# Reshaping a minibinder against a gene transfer agent family protein

The starting design is a helical minibinder of 64 residues, and its target is a gene transfer agent family protein from Hyphomicrobiales. All structures and binding effects described here are computed, not measured.

Target sequence: MSKPNLKAEFVSEWADGEFLFALKAGQIEELEKICDEGIGKIAFRCFSGTDFTYKHVRETIRLALIGGGMPAVEAERKAKTYIDGCPIDHQGDPFSNLKTARKVLQAVYFGWEDLPPLGEAEAGETPATEPTSETSEQPS

Starting binder sequence: SARERAVQATMDLARRYPGDRRLARQIYEIVSDVEDERILAEMAEIVANFSPEEVVKRLARLLQ

In silico complex, binder last:
């Protein structure tokens, strides 16, 4: 059961299964380094559908799988199997590589929409009464 | 191009209204479905100049 009031990484079908996708700060920094441009530009290219590259799509998916917990070697193997040499997009396929990369970048840029109805409870601060999984703040 | 301007305006809208990111995402999806350059140019102007709720209403009228 997911924790109340926390945004979750998103789960989506892709390739051969269902996977957790999360492009976290470390993955964002690596993506920017690989693509030699900032995350806003990467997202813009993918969203507009012009000037994006194969690398933008491939590395967005690969790094998001890693951020979601997939071992890096496995993420690379899946990218080789399901992205390299494969169509970037198909009409009518909601789980194509392009659409999956866009979904990852939408989560980064627009935020994930499955938040609780408490909209104002977008707490940017750590609750002092819930130190359970925040070891770097309380127990250290 | 008009598509690029509409997409950029939508991304800017999301930054200006972080409490309305759900609407900004919805607006992006509306923009992504349109092919007509003249309609996209009108959409870009609407997105650049109105709040997310107002944008949704104006885009609906434009595309009816």
């Amino acid at each position: 059961m997911s924790k109340p009031n926390l945004k979750a990484e998103f789960v989506s079908e892709w390739a051969d299964g269902e996977f957790l996708f999360a492009l976290k700060a470390g993955q964002i920094e690596e993506l920017e380094k690989i693509c030699d441009e900032g995350i806003g530009k990467i997202a813009f290219r993918c969203f507009s559908g012009t000037d994006f590259t194969y690398k933008h799509v491939r590395e967005t998916i690969r790094l998001a799988l890693i951020g979601g917990g997939m071992p890096a070697v496995e993420a690379e193997r899946k990218a080789k199997t399901y992205i390299d040499g494969c169509p970037i997009d198909h009409q009518g396929d909601p789980f194509s590589n392009l659409k999956t990369a866009r979904k990852v970048l939408q989560a980064v840029y627009f935020g994930w929409e499955d938040l609780p109805p408490l909209g104002e409870a977008e707490a940017g601060e750590t609750p002092a009464t819930e130190p359970t999984s925040e070891t770097s703040e309380q127990p250290s | 191009s008009a598509r690029e301007r509409a997409v950029q305006a939508t991304m800017d809208l999301a930054r200006r209204y972080p409490g309305d990111r759900r609407l900004a995402r919805q607006i992006y999806e509306i923009v992504s479905d349109v092919e007509d350059e003249r309609i996209l140019a009108e959409m870009a102007e609407i997105v650049a100049n109105f709040s997310p709720e107002e944008v949704v209403k104006r885009l609906a009228r434009l595309l009816q």

The binder lays its first two helices across a largely aromatic surface. On helix 1, V7 and M11 rest against target F44 and F47, while E4 hydrogen bonds to target T50. On helix 2, R21, A24, R25 and Y28 gather around target F110, which also meets binder T10 and A14.

## Step 1: Q to R at position 8

Swapping Q to R at position 8 leaves the binder's predicted hold on the target far looser than at the start. Binder Q8, on helix 1, lies against target F44. With arginine there, the binder cannot be placed reliably, so we have no new contacts to interpret. The starting design remains the current lead.

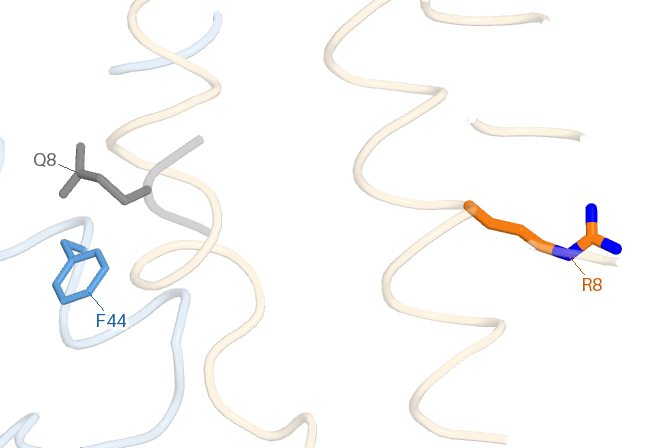
Q to R at position 8, with the variant laid onto the earlier pose, the old side chain in gray, the new one in orange and target F44 in blue. Throughout, dashed lines are the polar contacts of just the one model drawn; a bond that most other predictions lack is treated as absent in the text.

## Step 2: R to K at position 3

Following the swap of R to K at position 3, the modelled complex is more stable. The arginine leans on target S48, whereas the lysine only grazes it. The binder shifts, and its R25 now hydrogen bonds to the backbone of target E113, and its E29 to target Q106. Perhaps the smaller side chain on helix 1 lets helix 2 settle better. This variant becomes the current lead.

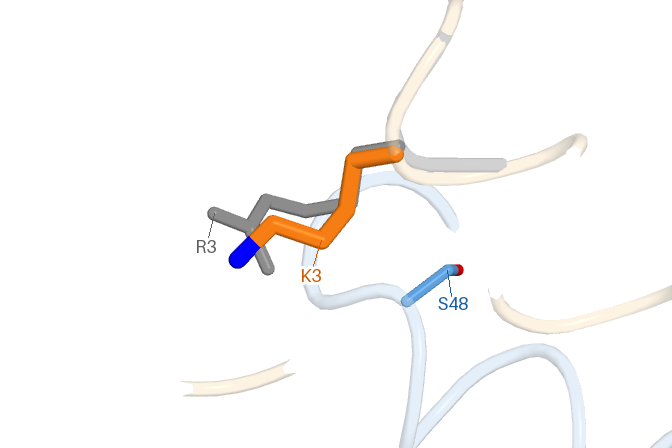
R to K at position 3 beside target S48, with the old binder laid onto the new pose.

## Step 3: Q to K at position 8

For predicted binding, Q to K at position 8 is harmful. Lysine keeps little of the glutamine's contact with target F44, the binder moves, and the new hydrogen bonds from binder R25 and E29 disappear. Taken with step 1, this suggests that a positive charge is unwelcome here. The current lead keeps Q8.

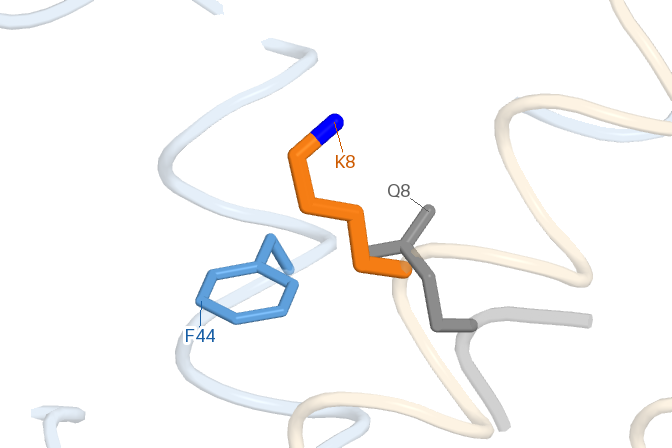
Q to K at position 8 beside target F44.

## Step 4: I to R at position 30

With I to R at position 30, the binder is predicted to bind much less strongly. Binder I30, on helix 2, meets L118 in a target loop, a natural hydrophobic pairing, while arginine finds no lasting partner. Binder R22 and R25 also lose their contacts with target E113, and binder E29 its hydrogen bond to target Q106. The isoleucine, which stays, may help hold that loop alongside the helix.

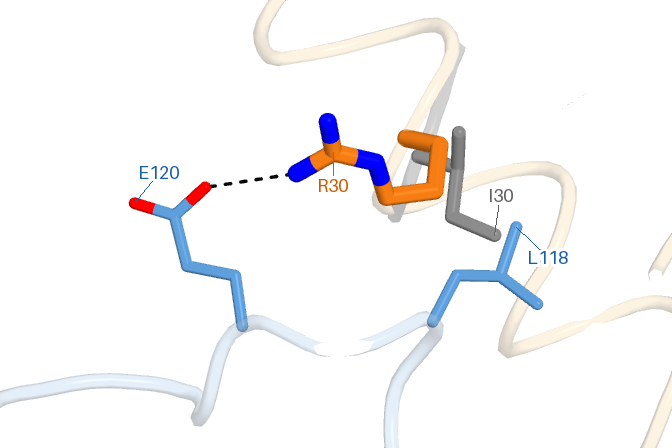
I to R at position 30 with target L118 and E120.

## Step 5: E to M at position 4

Our model suggests that E to M at position 4 greatly hinders recognition of the target. Methionine preserves the packing against target F44 but cannot replace the glutamate's hydrogen bond to target T50. The pose changes, and the hydrogen bonds from binder R25 and E29 go too. Although binder E4 starts near the like charge of target D51, its polar anchor seems worth that cost, and it is retained.

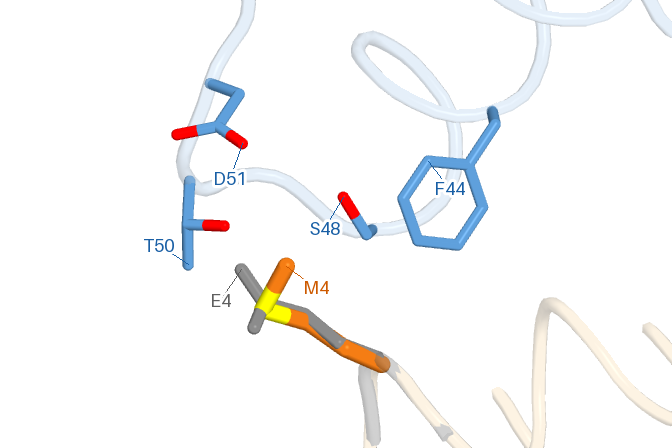
E to M at position 4 among target F44, S48, T50 and D51.

## Step 6: R to Q at position 21

Once R is swapped to Q at position 21, the binder is expected to grip more loosely than the current lead. Either side chain reaches from helix 2 to target F110, although the pose shifts. The lost charge may matter, but the contacts do not settle the cause. The swap is dropped.

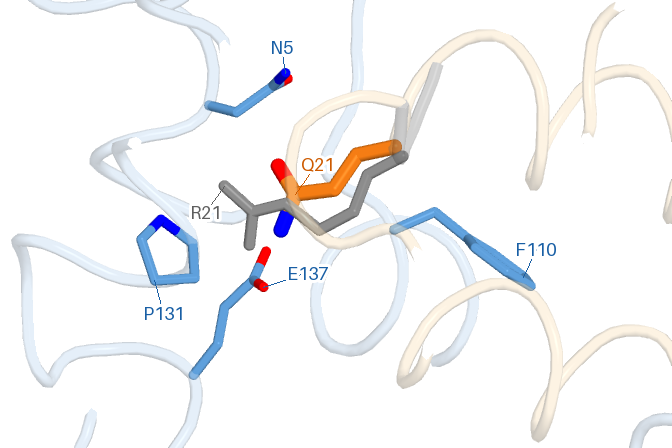
R to Q at position 21 with target N5, F110, P131 and E137, the old binder laid onto the new pose.

## Step 7: R to K at position 15

Changing R to K at position 15 leaves the computed hold looser than the current lead's. Both residues are positive, and both merely brush target Y109 from helix 1. The visible difference is on helix 2, where binder R25 and E29 lose their hydrogen bonds, so the effect may be indirect. Binder R15 stays.

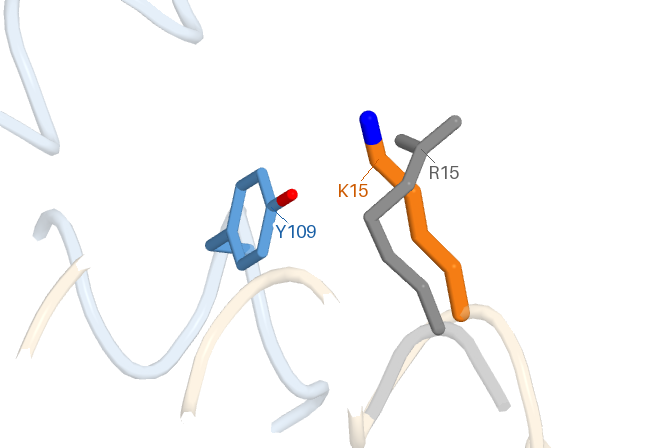
R to K at position 15 beside target Y109.

## Step 8: R to M at position 21

After R to M at position 21, the predicted complex is less stable. Methionine still lies against target F110, but the binder moves and its R25 releases the backbone of target E113. With a polar and a hydrophobic replacement both falling short, arginine probably contributes something beyond packing, and the current lead keeps it.

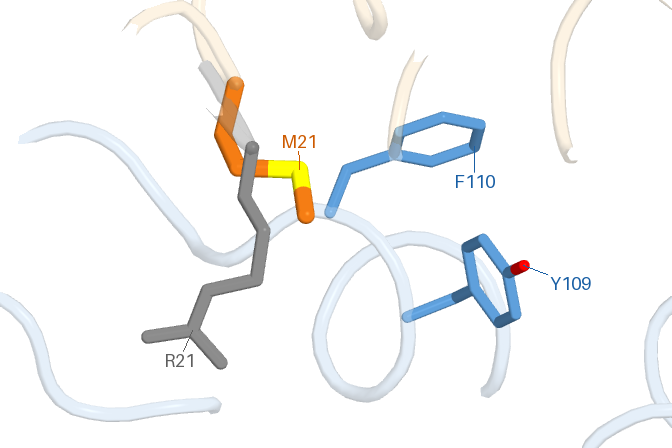
R to M at position 21 with target Y109 and F110.

## Step 9: Y to V at position 28

For modelled binding, Y to V at position 28 is beneficial. Valine meets the same target residues as tyrosine, F47, Q106 and F110, with far less bulk. In the adjusted pose, binder S32 hydrogen bonds to the backbone of target F47 and rests against target R102, so the ring may have been holding this end of helix 2 away.

There are costs: binder M11 gives up target A43 and its backbone hydrogen bond to target Y109, and binder R25 loses its bond to target E113. The variant, carrying K3 and V28, becomes the current lead.

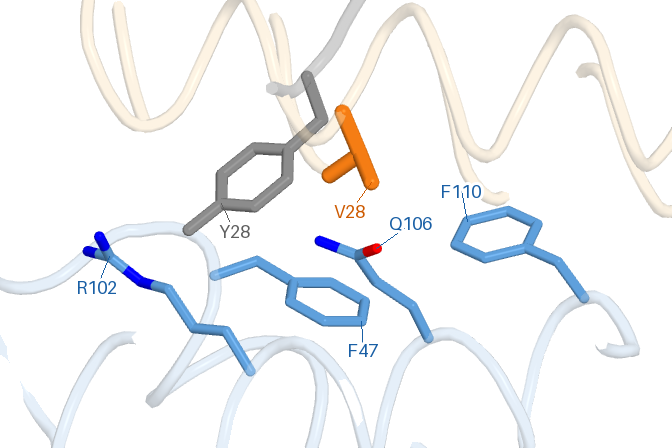
Y to V at position 28 among target F47, R102, Q106 and F110.

## Step 10: Q to R at position 8

Bearing Q to R at position 8 on this new background, the binder is predicted to bind far less strongly. Binder Q8 now only skims target F44, and arginine makes fuller contact as the pose shifts. That added packing does not explain the loss, though the result again fits a dislike of positive charge here. The glutamine stays.

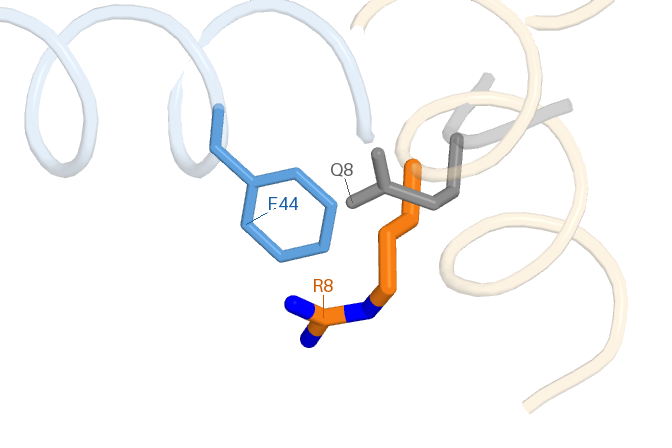
Q to R at position 8 next to target F44.

## Step 11: Q to H at position 8 and I to M at position 30

The model suggests that Q to H at position 8, together with I to M at position 30, severely hinders recognition. In the current lead, Q8 has only glancing contact with target F44, and I30 has no consistent partner. The double variant yields no trustworthy pose, so the contacts offer no explanation, and neither swap can be blamed alone. Both are discarded.

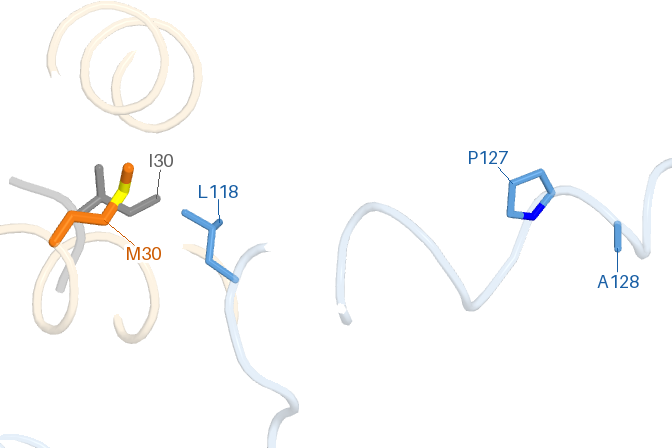
I to M at position 30 with target L118, P127 and A128.

## Step 12: D to A at position 20

Once D becomes A at position 20, the expected grip is looser than the current lead's. Neither residue engages the target steadily from this binder loop, yet the pose changes. Binder E4 gains packing against target T50, and binder R25 bonds to the backbone of target G111 and E113. Meanwhile, binder R15 loses a hydrogen bond to target Y109, and binder V28 leaves target Q106. The aspartate may help shape the turn into helix 2, and it is kept.

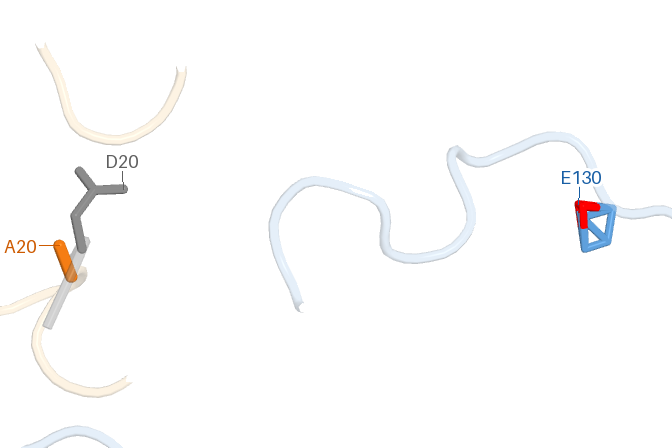
D to A at position 20 with target E130.

## Step 13: M to A at position 11

Swapping M to A at position 11 leaves the predicted hold far looser. The long, flexible methionine spans target F44, F47 and Y109, while the alanine variant has no dependable placement. A methyl group is probably too small to fill the space among those rings. The current lead retains M11.

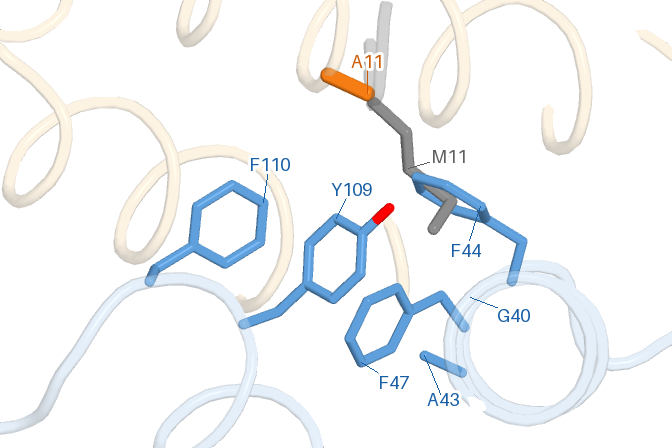
M to A at position 11 among target G40, A43, F44, F47, Y109 and F110.

## Step 14: V to E at position 7

Following V to E at position 7, the computed complex is much less stable. Binder V7 nestles against target F44, F47 and S48, and with glutamate no convincing pose emerges. The likely problem is the cost of stripping water from a carboxylate to bury it against phenylalanines. The valine stays.

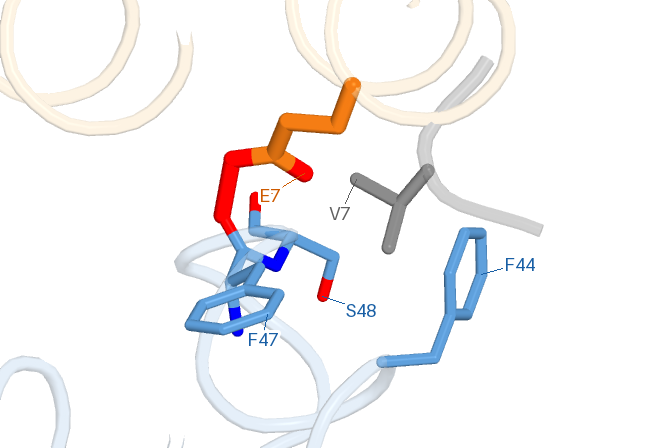
V to E at position 7 with target F44, F47 and S48.

## Step 15: E to L at position 29

For predicted binding, E to L at position 29 is very harmful. The glutamate scarcely reaches target Q106, whereas leucine presses against target R102 and Q106, and binder R21 gains a salt bridge to target E113. However, the shifted pose brings binder K3 near the like charge of target R102, and separates binder R25 from target W112 and binder V28 from target Q106. These costs apparently outweigh the gains, and the swap is dropped.

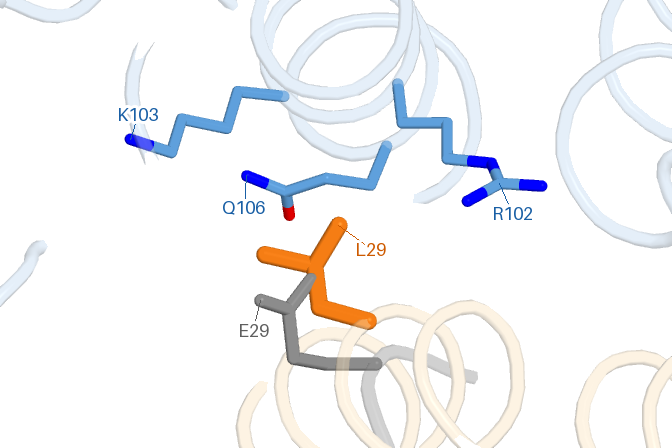
E to L at position 29 with target R102, K103 and Q106.

## Step 16: A to G at position 14 and V to Q at position 34

Carrying A to G at position 14 and V to Q at position 34, the binder is predicted to bind more strongly. Glycine gives up the alanine's contact with target F110, and binder position 34, in a loop, has no persistent target contact before or after. The pose shifts, but these contacts do not account for the gain, and neither swap is tested alone. Both are carried forward.

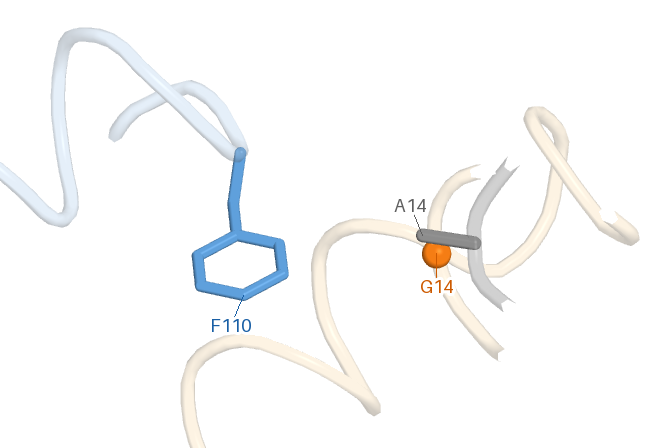
A to G at position 14 beside target F110.

## What this target wants from a binder

The best design combines R to K at position 3, A to G at position 14, Y to V at position 28 and V to Q at position 34. Its predicted binding is far better than the starting design's, and its interface is modelled with confidence.

Final binder sequence: SAKERAVQATMDLGRRYPGDRRLARQIVEIVSDQEDERILAEMAEIVANFSPEEVVKRLARLLQ

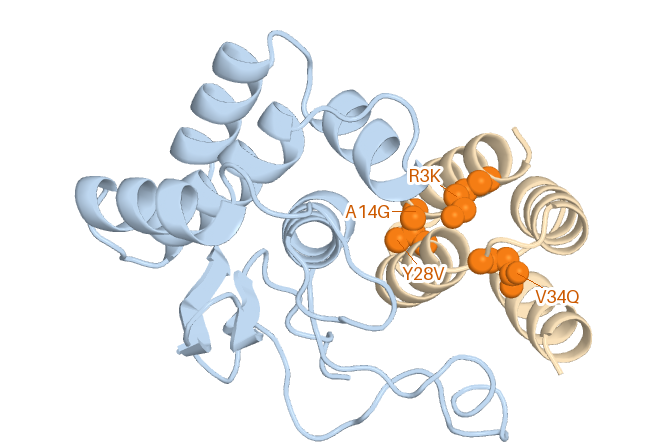
The whole final complex, with the target pale blue, the binder pale orange and the side chains that differ from the start as orange spheres.

On helix 1, the predictions favor hydrophobic side chains against target F44 and F47: a compact valine at binder position 7 and a long methionine at 11, which also reaches target Y109. Beside these, they prefer lysine to arginine at 3, neutral glutamine at 8, and glutamate at 4, where it hydrogen bonds to target T50.

On helix 2, they favor valine over tyrosine at 28, in a pose where binder S32 bonds to the backbone of target F47. Binder R21, A24, R25 and V28 surround target F110, with arginine preferred to either neutral replacement at 21. The target's neighboring loop takes both polar and hydrophobic partners: its E113 pairs with binder R22 and R25, its P116 backbone with binder Q26, and its L118 with binder I30 and V56.

The predictions argue against glutamate at binder position 7, positive charge at 8 or 30, alanine at 11, and the hydrophobic replacements tried at 4 and 29. They also favor keeping binder R15 and D20, despite their limited direct contact. Extra packing at a single residue is a poor guide here, since the favored swaps all come with a shift in how the whole binder sits.